Target, a Kelch motif protein from an unclassified Flavobacterium (possibly one domain of it): MDIEIWETEAELFSGLERPAITYHENIIYFFEDRKMFTYDLKAKQLKEYEIDLSLKYSSMYYYDNKLYIFGGRVETAYSNIASSKVYNIDLENFKNTEPVRTKIFKKEITLAKANE

Starting design, a 70-residue minibinder: NNLPKYRAMSEAEKERELDRLLRRARRAKSAKEKQRLKSDAEEVMIAASGRPISKRAFELFLELEAIKDQ

Co-folded model of the target and the binder:
């Protein structure tokens, strides 16, 4: 039964509303409000990172080994202000960042040995 | 490859497509069919690149990826 695994996944993402998404070289990137996720399509592995950027509803685009993040709104306890800046994350530096959480989705950990 | 079709879909249409793919994957009996449905969902997400997606679309995608193939 996969229900327990899904519920755990849903709790991991409970703070999201409208993440930005982009794709490059077998990795789908998601970003919203201090959270970056990477989903590796080959490894079926999701990683979550904390990023010092508080934007919601932004867009994201890959170009030349950087993720550009733009648009959206900066939210504080008392305001919600449209963002006029373009931010970037250098993927060379990002690859050295430790994820705060990792999950592997495709797991067939052990199969019986074939008899020969 | 369904990528051109998915690129033509609105955000709401992509979310409905992910829901449809998930329902089919839950009923599918073969690993090959489940893998095809997951590949289709991956193409929907690739087609969504560049604009924000809904939380529901993100959840549907990951729920589909979590379905065991066997």
């Amino acid at each position: 039964m996969d229900i327990e695994i899904w519920e755990t996944e849903a709790e991991l993402f409970s703070g999201l509303e409208r993440p930005a998404i982009t794709y490059h070289e077998n990795i789908i990137y998601f970003f919203e409000d201090r959270k970056m996720f990477t989903y590796d399509l080959k490894a079926k592995q999701l990683k979550e990172y904390e990023i010092d950027l508080s934007l919601k509803y932004s867009s994201m685009y890959y170009y030349d080994n950087k993720l550009y993040i733009f648009g959206g709104r900066v939210e504080t306890a008392y305001s919600n202000i449209a963002s006029s800046k373009v931010y970037n994350i250098d993927l060379e530096n990002f690859k050295n960042t430790e994820p705060v959480r990792t999950k592997i989705f495709k797991k067939e950990i052990t199969l019986a040995k074939a008899n020969e | 490859n369904n990528l051109p079709k998915y690129r033509a879909m609105s955000e709401a249409e992509k979310e409905r497509e992910l829901d449809r793919l998930l329902r089919r994957a839950r009923r599918a009996k073969s690993a090959k069919e489940k893998q095809r449905l997951k590949s289709d969902a991956e193409e929907v997400m690739i087609a969504a690149s560049g604009r924000p997606i809904s939380k529901r679309a993100f959840e549907l995608f990951l729920e589909l990826e979590a379905i065991k193939d066997q």

The site combined a hydrophobic surface, including target Phe13, Ile21, Phe30, Tyr39 and Phe105, with an exposed stretch of backbone from Glu17 to Tyr23. The binder met it mainly with its third and fourth helices and the loop between them. All structures and outcomes described here were computed by a structural model and have not been verified by experiment.

The first mutant was Q35R/F58L/E65Q. Binder Gln35 had no steady contact, Phe58 lay against target Phe13, Leu16 and Phe30, and Glu65 packed and hydrogen-bonded with Tyr39 while forming a salt bridge to Lys44. The mutant scored above the starting design and became the running best. Leu58 kept Phe13 and Phe30, Gln65 rested on Tyr39 and Phe105, Arg35 stayed free, and binder Glu63 left target Trp6. The lost contacts do not explain the gain, though leucine may have fitted more easily between the aromatic rings.

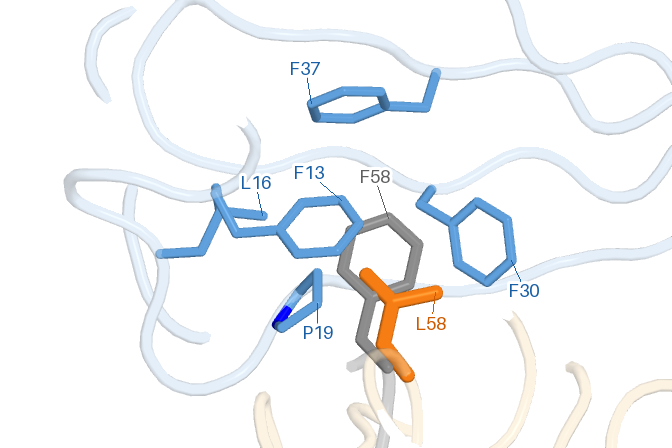
F58L near target Phe13, Leu16 and Phe30, with the old side chain in gray, the new one in orange and target residues in blue. The close-ups each come from a single predicted structure, whose polar contacts are dashed; the text counts only contacts that most of the models share.

S54W/Q70K altered two binder loop residues: Ser54 grazed target Glu17, Arg18 and Pro19, and the terminal Gln70 brushed Glu108. It scored far below the running best, and the model could not place it confidently. A bulky indole may have crowded the loop where it ran along the target backbone.

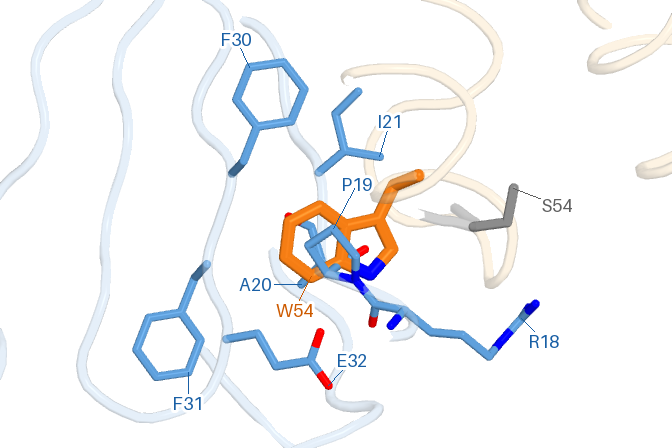
S54W laid onto the earlier pose, near target Arg18, Pro19 and Ala20.

In I46Y/G50I, the replaced residues were Ile46, which leaned on target Tyr23, and Gly50, whose backbone hydrogen-bonded to that of Ile21. The score fell far below the running best, with no reliable pose. Glycine allows close approach and unusual backbone angles, which a branched isoleucine may have prevented, although the larger Tyr46 could also have interfered.

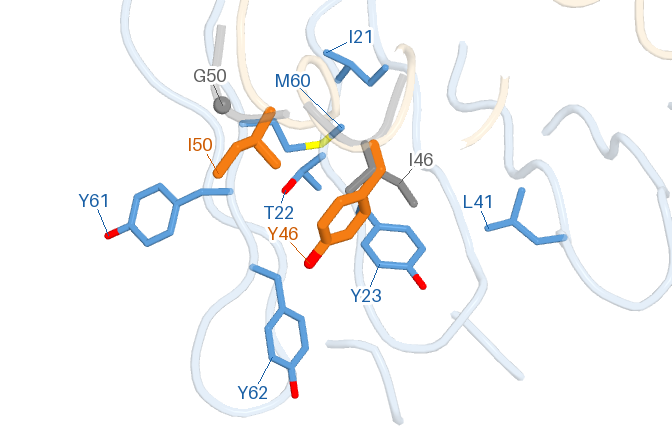
G50I and I46Y laid onto the earlier pose, near target Ile21, Thr22 and Tyr23.

R51W/A66F put aromatic rings in place of Arg51, in faint contact with target Ile21, and Ala66, which sat against Phe105. This mutant scored far below the running best. Trp51 only skimmed Pro19, Ala20, Ile21 and Ser59, while Phe66 reached Glu9 and Lys103 as well as Phe105. The wider contact did not help, perhaps because the ring at 66 lay among charged groups.

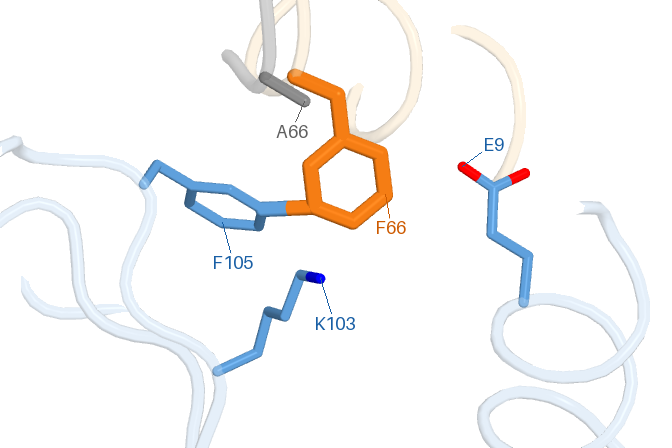
A66F beside target Glu9, Lys103 and Phe105.

Next came E59V/Q65F, at a glutamate that just reached target Phe13 and a glutamine that rested on Tyr39 and Phe105. Its score was far below the running best. Val59 settled on Phe13, but Phe65 traded both aromatic partners for Leu41. Binder Ala66 also lost Phe105, and Lys55 stopped packing against Glu17, suggesting that the fourth helix had been nudged out of place.

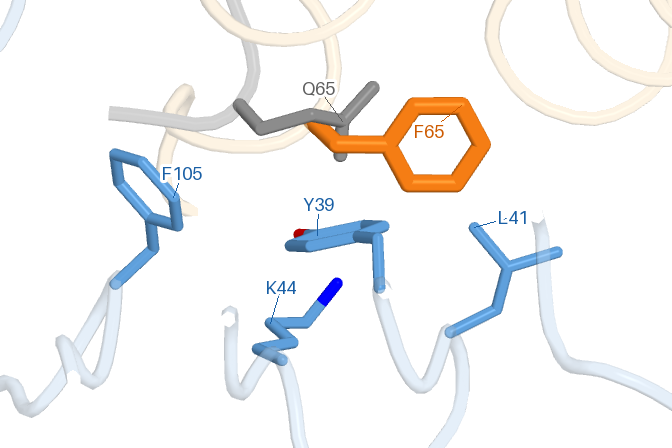
Q65F among target Tyr39, Leu41, Lys44 and Phe105.

F61V/Q70W changed Phe61, which lay on target Tyr39, together with the lightly engaged Gln70. The pair scored far below the running best and yielded no trustworthy complex. Valine was probably too short to cover Tyr39, though an effect of the terminal tryptophan could not be excluded.

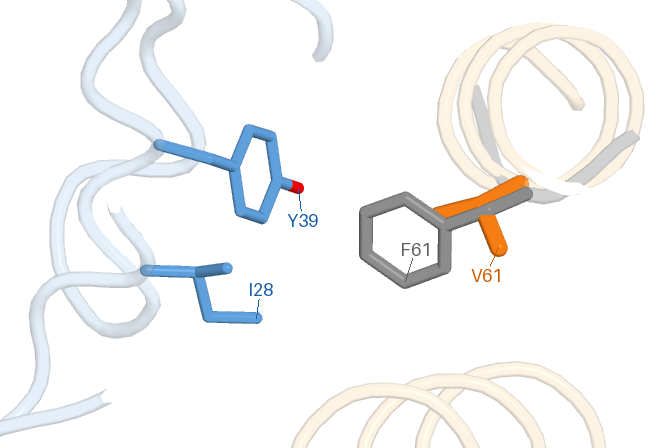
F61V laid onto the earlier pose, near target Ile28 and Tyr39.

Before the P52S/Q70N mutations, binder Pro52 packed against target Arg18 and Gln70 brushed Glu108. The mutant scored above the running best and replaced it. Ser52 hydrogen-bonded to Arg18, while Asn70 only grazed Ile109. Binder Glu11 now also packed against Arg18, and Arg51 gained a backbone hydrogen bond to Ile21. Serine was the likelier contributor, since it offered a polar partner to the arginine and may have let the loop relax against the target.

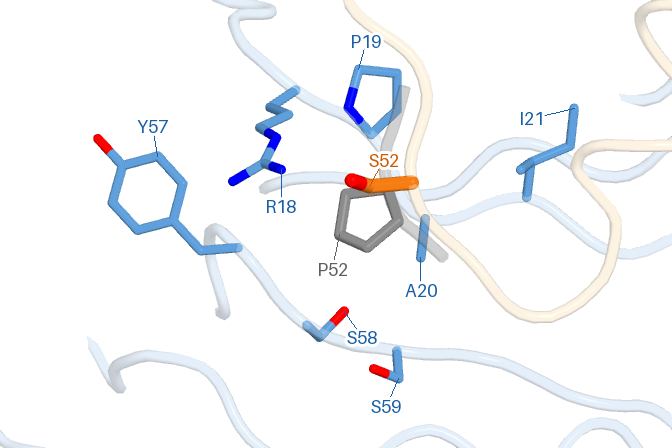
P52S beside target Arg18, Pro19, Ala20 and Ile21.

M45N/L58S substituted polar residues for Met45, which covered target Ile28 and Phe30, and Leu58, which touched Phe13 and Phe30. It landed far below the running best, without a dependable pose. Both shorter side chains would have withdrawn cover from Phe30, probably emptying the hydrophobic center of the interface.

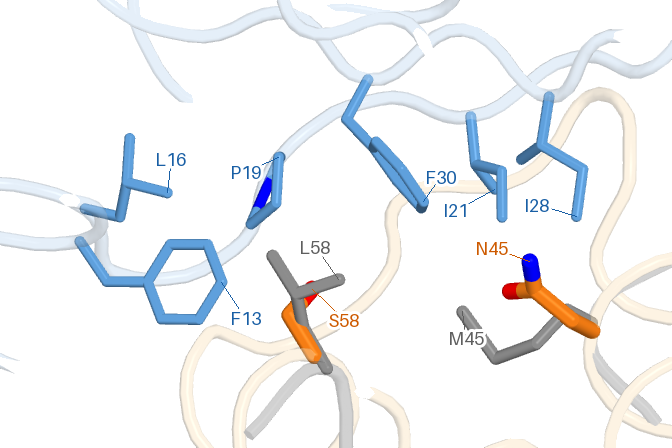
M45N and L58S laid onto the earlier pose, near target Phe13, Ile28 and Phe30.

G50P/L58S/Q65V involved Gly50, backbone-bonded to target Ile21, Leu58 on Phe13 and Phe30, and Gln65 on Phe105. The combination scored far below the running best. Pro50 lost the backbone bond and met target Tyr61, Ser58 kept only Phe13, and Val65 touched Tyr39 and Phe105. Binder Ser49 lost its hydrogen bond to Thr22, Ala48 left Ile21, and Glu11 stopped packing on Arg18. New contacts from binder Glu42, Leu62 and Ala66 did not compensate. Proline, rigid and lacking an amide hydrogen, probably distorted the loop while serine uncovered Phe30.

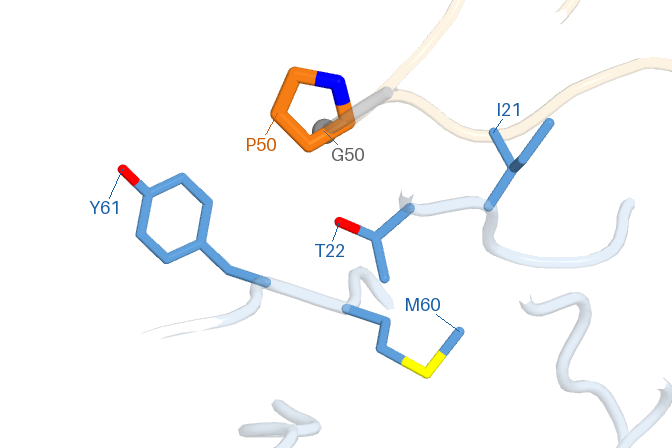
G50P near target Ile21, Thr22, Met60 and Tyr61.

E42N/I46M/K55L was tested next. Binder Glu42 touched target Leu41 and formed a salt bridge with Lys44, Ile46 contacted Tyr23 and Leu41, and Lys55 lay along Phe13, Leu16 and Glu17, backbone-bonded to the last. The result scored far below the running best. Asn42 lost the salt bridge and Met46 lost Leu41, whereas Leu55 kept the lysine's contacts. Binder Met45 gained Ile21, and Glu11 no longer packed on Arg18. Removing charges that complemented target Lys44 and Glu17 may have been costly.

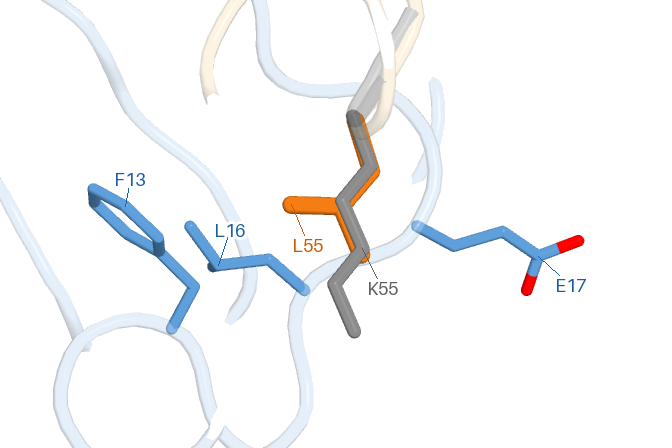
K55L against target Phe13, Leu16 and Glu17.

With M45R/S52L, the mutations fell on Met45, over target Ile28 and Phe30, and Ser52, hydrogen-bonded to Arg18. The mutant scored far below the running best, and its placement was uncertain. Each swap plausibly mismatched its surroundings: arginine brought charge to a hydrophobic patch, and leucine had no hydroxyl to offer Arg18.

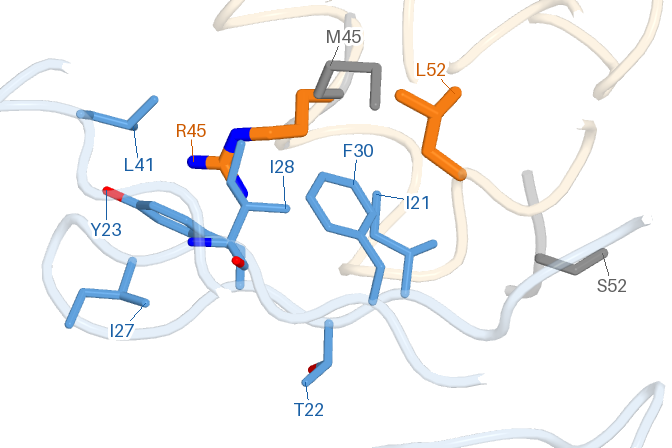
M45R and S52L laid onto the earlier pose, with target Ile21, Tyr23, Ile28 and Phe30.

N1S/L62V changed Asn1, which had no lasting target contact, and Leu62, which touched target Phe13, Tyr39 and Phe105. Scoring above the running best, this mutant was carried forward. Ser1 remained free, and Val62 contacted Glu9, Phe13 and Phe105. Binder Glu42 now packed and hydrogen-bonded with Tyr39, while Glu59 lost its packing on Phe13. The shorter valine may have preserved hydrophobic contact while leaving Tyr39 free to meet Glu42.

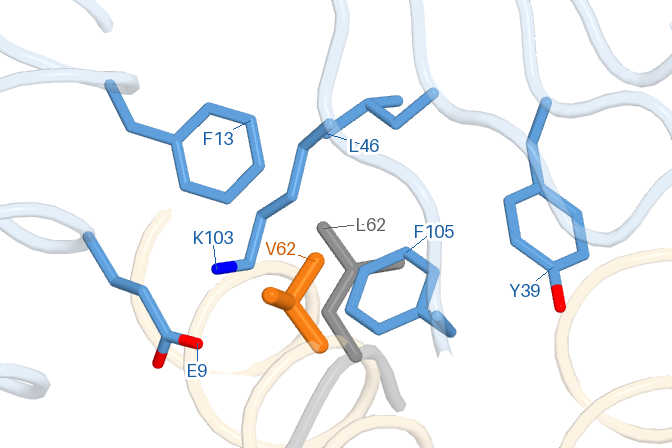
L62V among target Glu9, Phe13, Tyr39 and Phe105.

V62D/A66I/D69N replaced that valine, the neighboring Ala66 on target Phe105, and the unengaged Asp69. It scored far below the running best. The binder adopted a different pose, with Asp62 hydrogen-bonded to target Tyr68 but close to the like-charged Asp64, and neither Ile66 nor Asn69 in steady contact. A carboxylate between Phe13 and Phe105, near Glu9, probably disfavored the original pose.

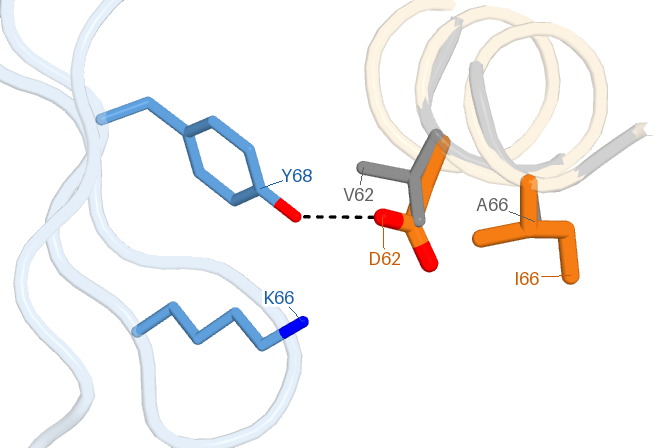
V62D and A66I, with the old binder laid onto the new pose, near target Lys66 and Tyr68.

F61Y/E63D made conservative changes to Phe61, on target Tyr39, and Glu63, which scarcely reached Glu9. The score dropped far below the running best, and no pose was predicted with confidence. The contacts offered little explanation; the added hydroxyl may have lacked room, or aspartate may have weakened the helix.

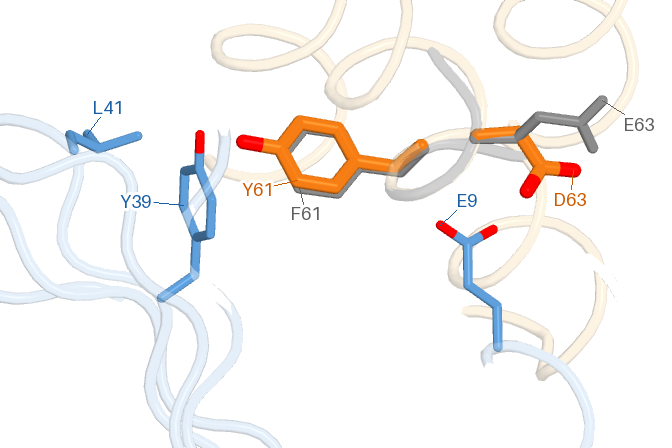
F61Y and E63D laid onto the earlier pose, near target Glu9, Tyr39 and Leu41.

K55E/N70D introduced acids at Lys55, which ran along target Phe13, Leu16 and Glu17, and at Asn70, which grazed Ile109. This mutant came in far below the running best. Glu55 retained the packing and the backbone bond to Glu17, while Asp70 had no steady partner. Repulsion from Glu17 was a plausible cause, consistent with the earlier mutant carrying Leu55, which also kept these contacts without the positive charge.

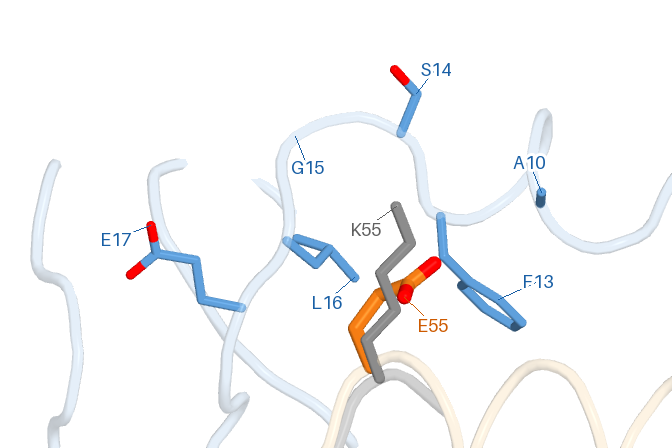
K55E beside target Phe13, Leu16 and Glu17.

E42L/L58F/V62L altered Glu42, which engaged target Tyr39, Leu41 and Lys44, Leu58 on Phe13, Pro19 and Phe30, and Val62 on Glu9, Phe13 and Phe105. It scored far below the running best. The binder moved, placing Leu42 on target Phe70 and Ser84, and Phe58 and Leu62 on Tyr63 and Tyr68, with Phe58 also on Tyr61. Because Phe58 and Leu62 had both occupied the original site in the starting design, losing the polar anchor at 42 was the likelier trigger.

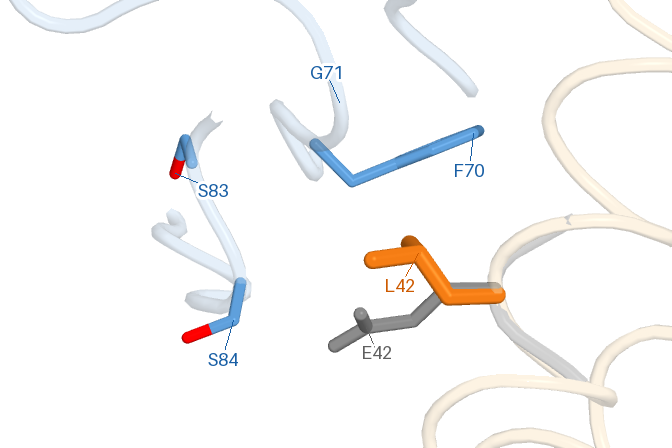
E42L, with the old binder laid onto the new pose, near target Phe70 and Ser84.

The best design overall carried N1S/Q35R/P52S/F58L/L62V/E65Q/Q70N. It scored far above the starting design, and its interface was predicted with confidence.

Final design: SNLPKYRAMSEAEKERELDRLLRRARRAKSAKEKRRLKSDAEEVMIAASGRSISKRALELFVELQAIKDN

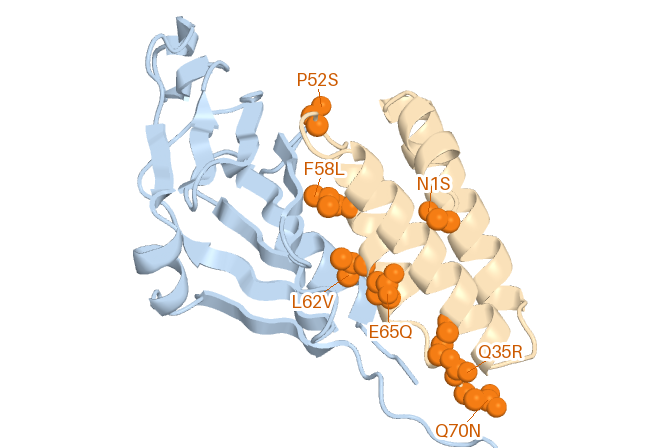
The final complex, with the target in pale blue, the binder in pale orange and side chains that differ from the start as orange spheres.

Although no mutation was tested alone, the predictions favored a hydrophobic center built from modest side chains: binder Met45 and Leu58 over target Phe30, Leu58 and Val62 on Phe13, and Val62, Gln65 and Ala66 around Phe105. Phe61 covered target Tyr39, and Ile46 met Tyr23 and Leu41. They also favored a close-fitting loop, with binder Ser49, Gly50, Arg51 and Ile53 hydrogen-bonded to the target backbone at Pro19, Ile21 and Tyr23. At the rim, the preferred residues were polar and complementary: binder Glu11 and Ser52 for target Arg18, Glu42 for Tyr39 and Lys44, and Lys55 beside Glu17.

The predictions disfavored mutants that put polar or charged residues at binder positions 45, 58 or 62, replaced Gly50 or Phe61, removed the charge at 42 or 55, or added bulk at 51, 54, 65 or 66.